# Fitting an antibody to a Vibrio AlpA family protein

This site posed a problem of mixed chemistry: phenylalanine rings lay among charged side chains and polar loops, so a binder had to cover greasy surface without stranding polar groups. The target was an AlpA family phage regulatory protein from Vibrio, and the binder was an antibody Fv. All structures and binding effects described here were computed, not measured.

Target sequence: MTDKNSKNTSLKHLPRTNPLLIRRKEIIELFGRSGSFVDSFIKKQEDFPKQVSYGCYSRKEVEEWLKNKGFL

Starting Fv: VH: QVQLQQSGAEVKKPGESLKISCEASGYNSKVSQFGWVRQMPGKGLEWMGIISLDLDLSRYSPPFQGQVTITADRSITTAYLEWSSLKASDTAMYYCARGLFDRGGVILDPWGQGTLVTVSS VL: DIQMTQSPDSLAVSLGERATINCESSQTLLSSRVGKSLLAWYQQKPGQPPKLLISWASTRASGVPDRFSGSGSGTSFTLTISSLQAEDVAVYYCQQYRKVPYTFGQGTRLEIK

Computed backbone of the complex, before any changes:
Amino acid sequence: MTDKNSKNTSLKHLPRTNPLLIRRKEIIELFGRSGSFVDSFIKKQEDFPKQVSYGCYSRKEVEEWLKNKGFL
Amino acid sequence: QVQLQQSGAEVKKPGESLKISCEASGYNSKVSQFGWVRQMPGKGLEWMGIISLDLDLSRYSPPFQGQVTITADRSITTAYLEWSSLKASDTAMYYCARGLFDRGGVILDPWGQGTLVTVSS
Amino acid sequence: DIQMTQSPDSLAVSLGERATINCESSQTLLSSRVGKSLLAWYQQKPGQPPKLLISWASTRASGVPDRFSGSGSGTSFTLTISSLQAEDVAVYYCQQYRKVPYTFGQGTRLEIK
Repeated sequence: MTDKNSKNTSLKHLPRTNPLLIRRKEIIELFGRSGSFVDSFIKKQEDFPKQVSYGCYSRKEVEEWLKNKGFL
Repeated sequence: QVQLQQSGAEVKKPGESLKISCEASGYNSKVSQFGWVRQMPGKGLEWMGIISLDLDLSRYSPPFQGQVTITADRSITTAYLEWSSLKASDTAMYYCARGLFDRGGVILDPWGQGTLVTVSS
Repeated sequence: DIQMTQSPDSLAVSLGERATINCESSQTLLSSRVGKSLLAWYQQKPGQPPKLLISWASTRASGVPDRFSGSGSGTSFTLTISSLQAEDVAVYYCQQYRKVPYTFGQGTRLEIK
């Protein structure tokens, strides 16, 4: 059994590809769920960082948000 | 119009295991997060942790990390709080509550009626 | 972790008078994204579970009487009951929800004088 158990308490470590920006695809991979699921989840989060351009976010803001919510 | 119903009071001995439950019901009862709060006799509220059903992830306050397990069954919209080995110091009232996304973070509303857990030799 | 400290620990106020409860956080609760502080107030009447009164430091929850108001920003917050009623006898808790763990204050016991 190689999948994550429901008892996992944190997300995977963020990849270090771009120190300033994080793309929607990378965010989806961190959650380990489908793109449509992650998009829907993020839309429910009123305080989630705004996109700086289509599909692209401030890495600092996203990481800070994840830490504040206990996902990191 | 969400209602949370917790399992009944428990009287246990040290070393025993226990799993208490919190079931959400009611018309249009959308619950995506459950929080657990401890209130020791005569004491205040202590935030224990929260589970996100959408992500299937639990997050704990440090004193409770590794001391309890928060799980859920999405098919019946029920959260659980579990001890593998109870201590006398676990004697307390345990509340569950719905975590609200659309209030700018995770606020607890409504709350269950509480489950009194008594652990004594 | 963010520590939450309430004052006073207890107070007695005459019916119809103003009650004031303070809450301080060890770190700012201001969310730059929404421009509001991530602080809630809860009421716990004797023998009952807690009930949400206020979110975002100042927004009353549905069904909460107008006599309850919250104010403050950053690290210092106040819950005010403008005209105390008998049914307001309770312990009041502030809670920060900016950072996990979402810590509560120690509570303030309010009684009728």

HC and LC mark the antibody's heavy and light chains, each numbered sequentially; residues without a prefix belong to the target. Each candidate was built from, and compared with, the best design so far, called the template.

## 1. HC Q33E

The original glutamine, in CDR-H1, had no persistent contact with the target. The candidate scored above the starting design and became the template. The glutamate made no lasting contact either, leaving the gain unexplained.

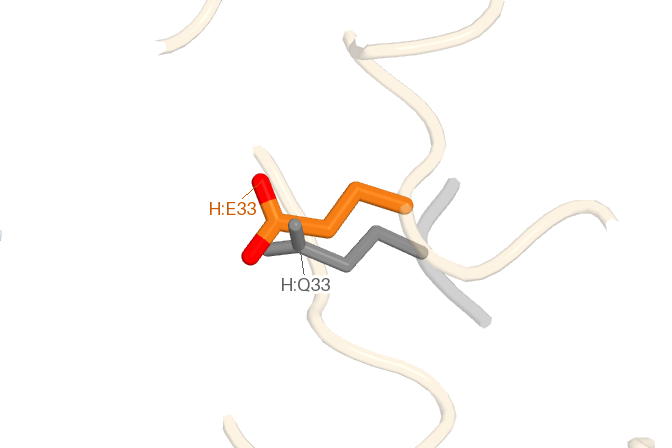
HC Q33E, with no target residue near enough to draw; close-ups show old side chains in gray, new ones in orange and target residues in blue. The close-ups each come from a single predicted structure, whose polar contacts are dashed; only those that persist from model to model count as bonds in the text.

## 2. HC S52T and D54V

In CDR-H2, HC S52 grazed F41, while HC D54 lay against F41, formed a salt bridge with K44 and made a backbone hydrogen bond to R33. Predicted affinity increased, and both mutations were kept. The threonine settled against F41, the valine covered F37 and F41, and HC R103 gained a salt bridge with E46. Added nonpolar surface on the rings may have outweighed the aspartate's lost bonds.

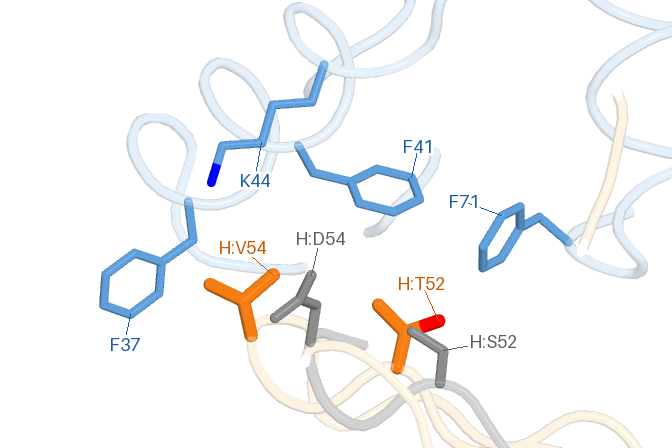
HC S52T and D54V with target F37, F41, K44 and F71.

## 3. HC L57T and G104L

HC L57 rested against R33 and F71, and HC G104, in CDR-H3, made a backbone hydrogen bond to K69. This candidate scored far below the template. The threonine retained only F71, while the leucine met E46 and lacked the K69 bond. HC R103 also lost its salt bridge. Either a smaller side chain in CDR-H2 or crowding in CDR-H3 could have been responsible.

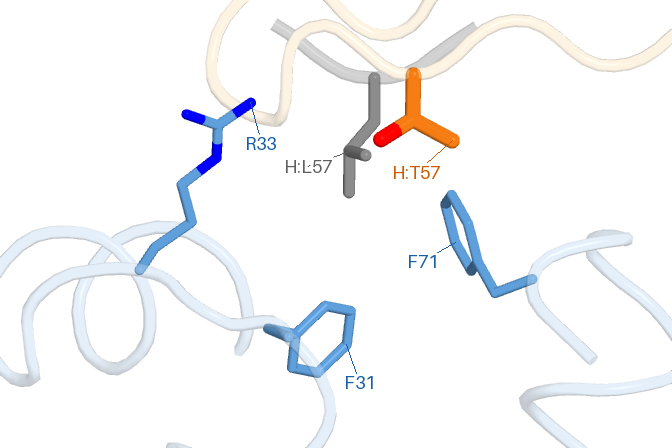
HC L57T with target F31, R33 and F71.

## 4. HC T52F, HC L57Y and LC R33Q

HC T52 contacted F41, and HC L57 contacted R33 and F71. LC R33, in CDR-L1, touched P49 and hydrogen-bonded to the D47 backbone. Predicted affinity decreased sharply. The complex could not be modelled reliably, so crowding by the new rings and loss of the arginine were only possible explanations.

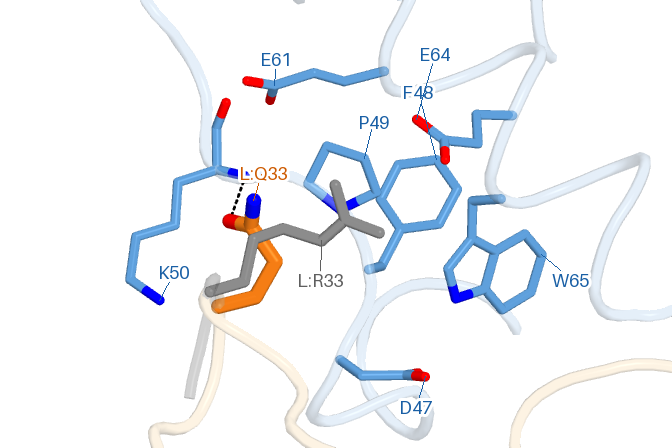
LC R33Q with target D47, P49, E61 and neighbors.

## 5. HC R103K

This CDR-H3 arginine leaned on E46 and formed a salt bridge with it. The lysine version scored below the template. It only brushed E46, and new contacts elsewhere, HC V54 with R33 and LC V34 with D47, did not compensate. Arginine's longer reach and broader charged group probably suited the glutamate better in this template.

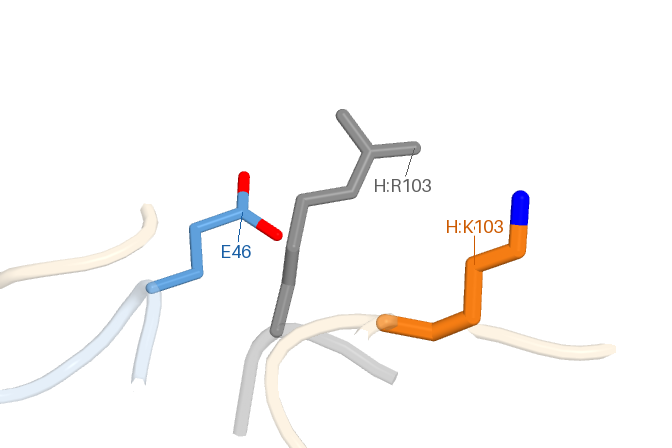
HC R103K with target E46.

## 6. HC V54M, HC R59T and LC V100S

HC V54 covered F37 and F41. HC R59, in CDR-H2, hydrogen-bonded to the K69 backbone and lay along G70 and F71. LC V100, in CDR-L3, touched K69 and G70 and shared a backbone hydrogen bond with N68. Together the mutations decreased predicted affinity. The methionine traded F41 for S40, the threonine lacked the K69 bond, the serine lost G70, and HC L55 lost F71. Any of these losses could have contributed.

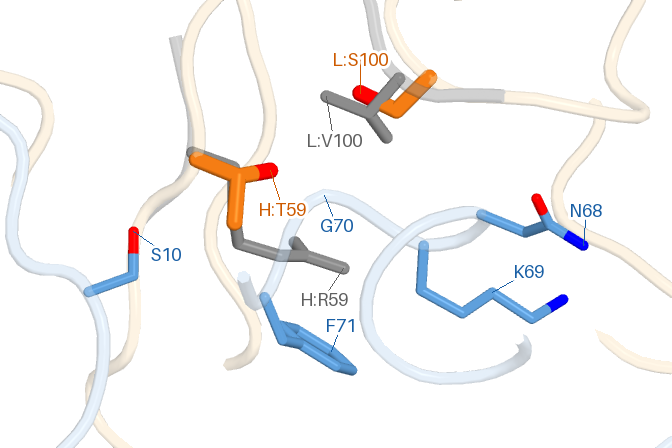
HC R59T and LC V100S with target N68, K69, G70 and F71.

## 7. HC R59I

Here the arginine that contacted G70 and F71 and bonded to the K69 backbone was replaced alone. The result fell far below the template. Isoleucine preserved the G70 and F71 contacts, but its side chain could not donate a hydrogen bond. That missing bond was the likeliest cause, and contacts gained by HC L55 and LC V34 did not offset it.

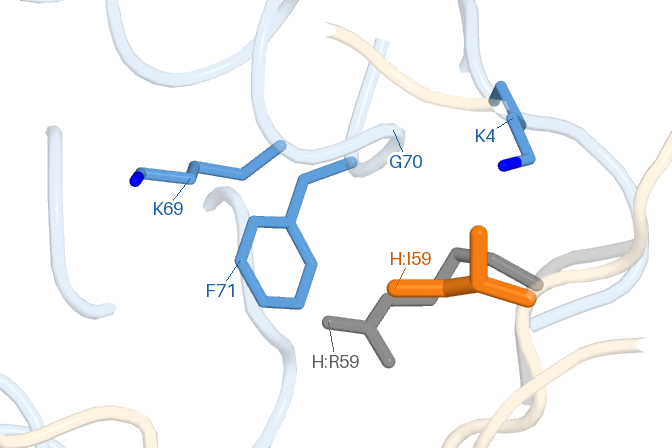
HC R59I with target K69, G70 and F71.

## 8. HC F101Y, LC R98L and LC V100T

HC F101, in CDR-H3, touched Q45 and K69. LC R98 skimmed N68, while LC V100 held its N68 backbone bond and contacted K69 and G70. The candidate scored above the template and replaced it.

The tyrosine lay against K44 and Q45, and the leucine remained peripheral. The threonine kept valine's contacts and added hydrogen bonds to the N68 and G70 backbone, plausibly because it offered a hydroxyl on a similar shape. Elsewhere, HC S32 bonded to K44 and HC L55 reached R33, while HC V54 lost F41 and HC R103 lost its salt bridge. No single mutation could be credited.

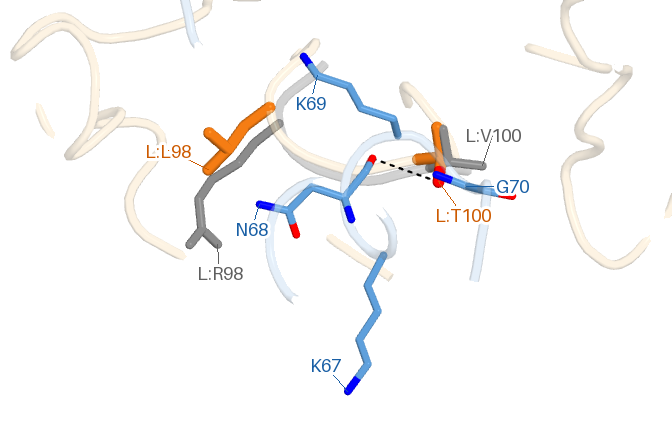
LC V100T and R98L with target K67, N68, K69 and G70.

## 9. HC S32K, LC K36G and LC L38S

HC S32, in CDR-H1, hydrogen-bonded to K44; the two CDR-L1 residues had no lasting target contact. An increase in predicted affinity carried all three mutations forward. The new lysine lay against K44 without the hydrogen bond, and the LC positions stayed out of contact. HC Y101 gained F41, while HC L55 lost its packing against R33. Better coverage of F41 may have helped, but the contacts gave no clear explanation.

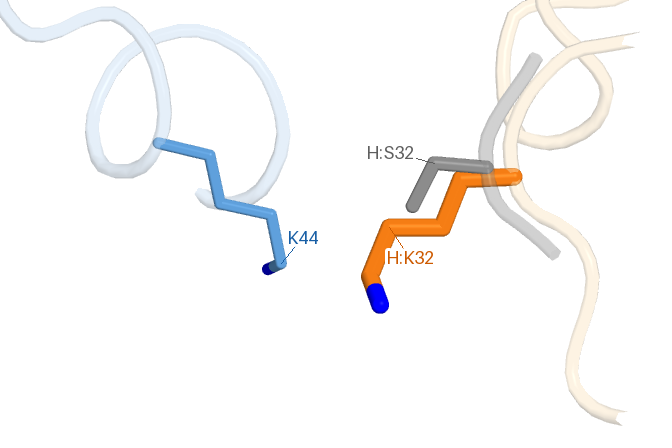
HC S32K with target K44.

## 10. HC V54I, HC Y101R and LC L98I

HC V54 touched F37, HC Y101 spanned F41, K44 and Q45, and LC L98 grazed N68 and K69. The combination scored below the template. Both isoleucines matched their predecessors' contacts, but the arginine retained only F41, and HC K32 lost K44. Replacing a ring with a positive charge near K44 was the most plausible cost.

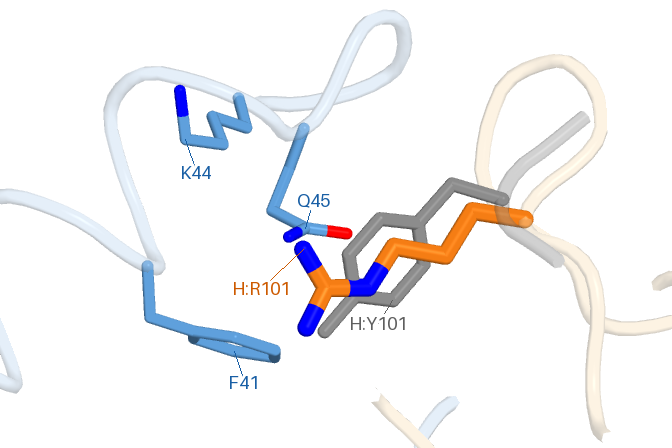
HC Y101R with target F41, K44 and Q45.

## 11. HC R59W and LC Y102Q

HC R59 still bonded to the K69 backbone beside G70 and F71, whereas LC Y102, in CDR-L3, only skimmed K69. A large decrease in predicted affinity followed. No dependable binding geometry emerged. Losing the arginine was a likely contributor, given candidate 7.

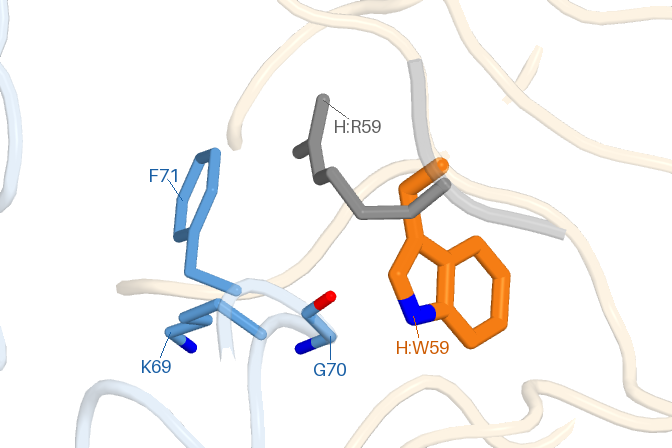
HC R59W laid onto the template's pose, with target K69, G70 and F71.

## 12. HC R103K

In the current template, this arginine made only glancing contact with E46 and D47. The candidate scored about level with the template and was not adopted. Lysine made the same faint contacts. Unlike in candidate 5, there was no salt bridge to lose, which probably explained the difference.

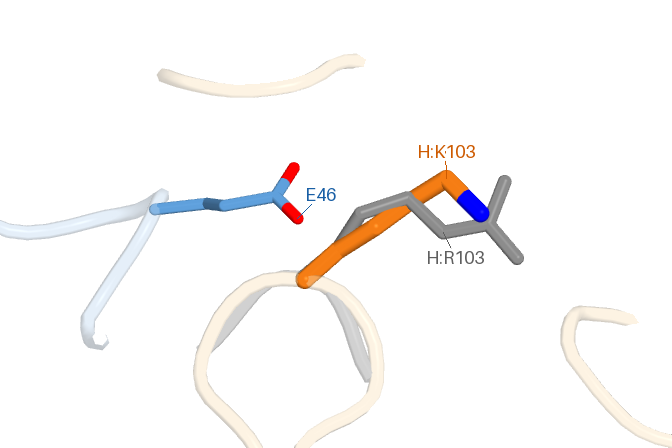
HC R103K with target E46, the template laid onto the new pose.

## 13. HC Y101K, HC G104R and LC K99P

HC Y101 covered F41, K44 and Q45, HC G104 bonded to K69 through its backbone, and LC K99, in CDR-L3, touched N68. Predicted affinity decreased steeply. The binder's placement was uncertain. New positive charges near the target's lysines, or proline's constraint on the loop, might have disturbed the fit.

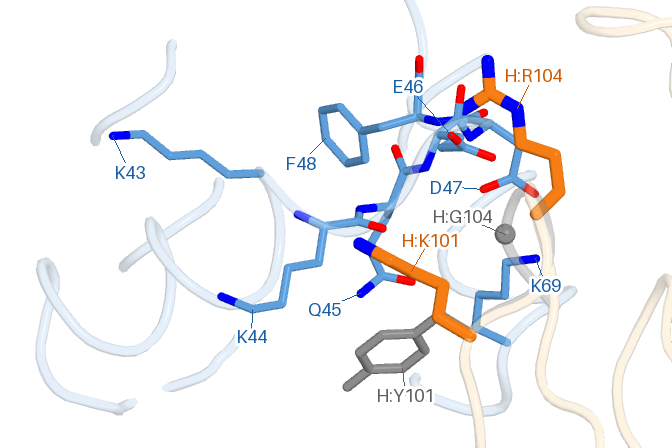
HC G104R and Y101K laid onto the template's pose, with target K44, Q45, E46 and K69.

## 14. HC L57D, HC R103P and LC L98Y

HC L57 nestled against F31, R33 and F71; the other two residues only brushed the target. The trio scored far below the template, with no trustworthy model of the complex. Aspartate would have been costly to bury beside phenylalanines, though proline could also have distorted CDR-H3.

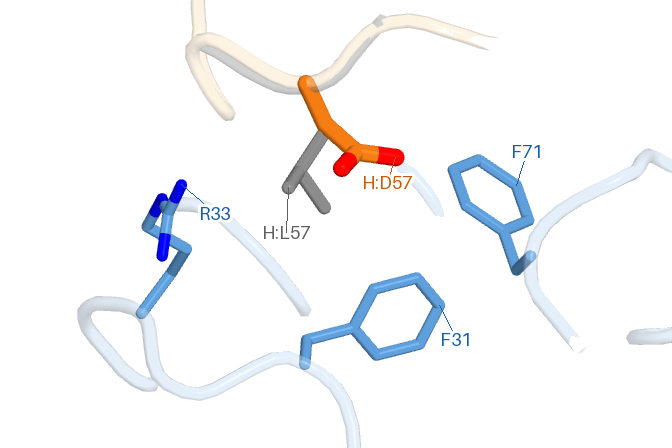
HC L57D laid onto the template's pose, with target F31, R33 and F71.

## 15. HC D56T, HC R59K and LC Y102I

HC D56, in CDR-H2, made a backbone hydrogen bond to R33, HC R59 engaged K69 through F71, and LC Y102 grazed K69. These mutations greatly decreased predicted affinity, and the docking was unresolved. Keeping a positive charge at HC 59 was not enough in this combination, though either other mutation might have done the damage.

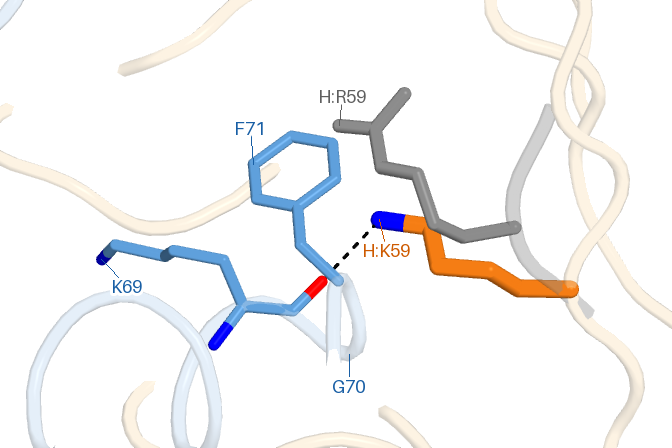
HC R59K with target K69, G70 and F71.

## 16. HC L55F, R59F and Y101G

HC L55, in CDR-H2, sat among F31, F37, V38, F41 and F71, with a backbone bond to R33. HC R59 bonded to K69, and HC Y101 covered F41, K44 and Q45. The candidate landed far below the template. No credible complex was obtained, perhaps because three well-connected side chains changed at once.

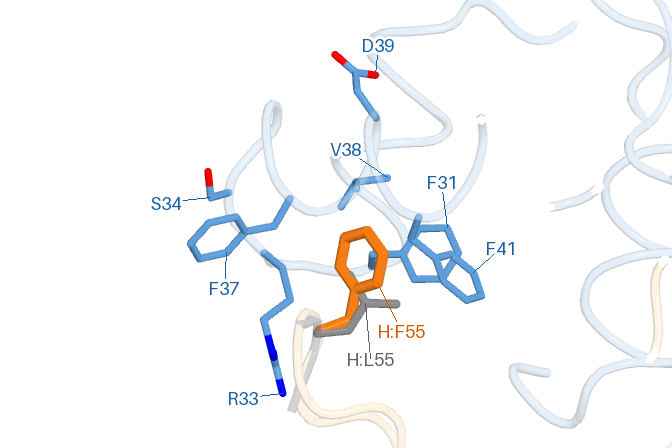
HC L55F laid onto the template's pose, with target F31, F37, V38 and F41.

## 17. HC T52A and L55W

HC T52 rested on F41, and HC L55 filled the hydrophobic cluster beside it. Predicted affinity showed a large decrease. Alanine hardly reached F41. Tryptophan kept F37, F41 and the R33 bond and met S36, but lost F31, V38 and F71. Neighboring CDR-H2 contacts rearranged, including loss of the HC D56 bond to R33, suggesting that the ring was too large to sit where leucine had.

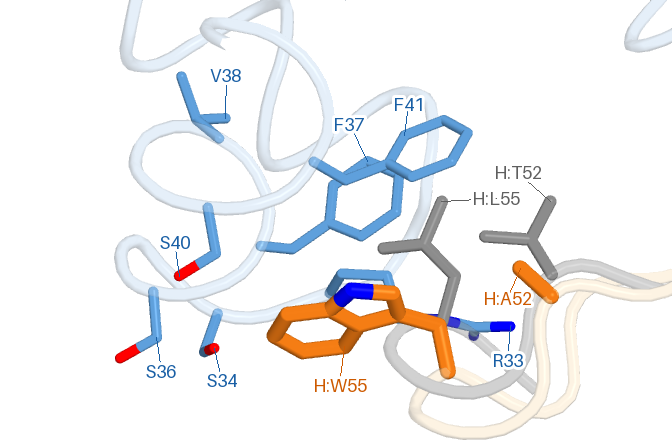
HC L55W and T52A with target R33, S36, F37, V38 and F41.

## 18. HC D56G, HC G104H and LC R33E

HC D56 and HC G104 made backbone bonds to R33 and K69, respectively. LC R33 contacted D47 and P49, bonded to the D47 backbone and formed a salt bridge with E61. This set scored far below the template, and its binding mode remained uncertain. A glutamate facing D47 and E61 would probably have been repelled, although the HC mutations could also have reshaped their loops.

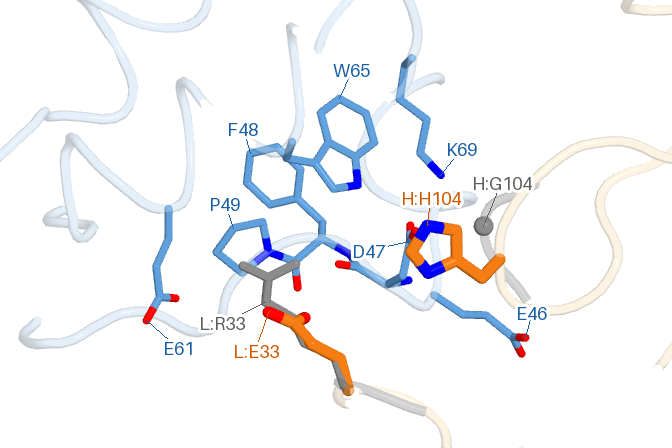
LC R33E and HC G104H laid onto the template's pose, with target D47, P49, E61 and K69.

## The resulting design

Candidate 9 was the best overall, scoring far above the start with a confidently predicted interface. It carried HC S32K, Q33E, S52T, D54V and F101Y, and LC K36G, L38S, R98L and V100T.

Final Fv: VH: QVQLQQSGAEVKKPGESLKISCEASGYNSKVKEFGWVRQMPGKGLEWMGIITLVLDLSRYSPPFQGQVTITADRSITTAYLEWSSLKASDTAMYYCARGLYDRGGVILDPWGQGTLVTVSS VL: DIQMTQSPDSLAVSLGERATINCESSQTLLSSRVGGSSLAWYQQKPGQPPKLLISWASTRASGVPDRFSGSGSGTSFTLTISSLQAEDVAVYYCQQYLKTPYTFGQGTRLEIK

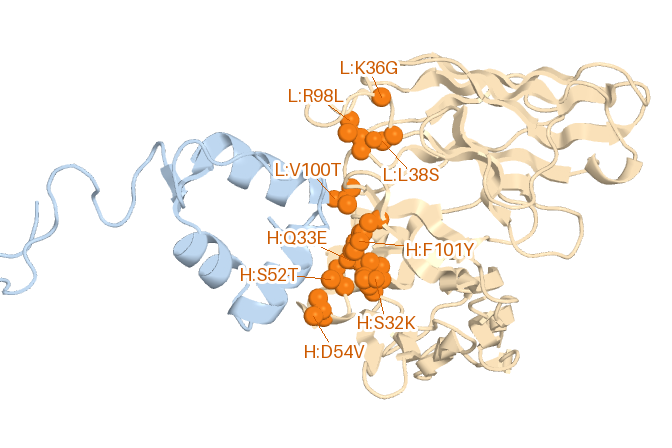
The final complex, with the target pale blue, the binder pale orange and side chains that differ from the start as orange spheres.

## What the predictions favored

The target's phenylalanine cluster favored moderately sized, largely nonpolar side chains: leucines at HC 55 and 57, flanked by HC T52 and V54, with HC Y101 spanning F41, K44 and Q45. The backbone from N68 to G70 favored hydrogen-bonding partners, supplied by HC R59, HC G104 and LC T100. Of these, the arginine had the clearest support from a single mutation. LC R33 suited the acidic D47 and E61, while HC R103 appeared to matter only when it reached E46.

The predictions disfavored replacing HC R59 and, on evidence from combined mutations only, putting large rings into CDR-H2, polar residues at HC 57, positive charge at HC 101, bulk at HC 104 or negative charge at LC 33.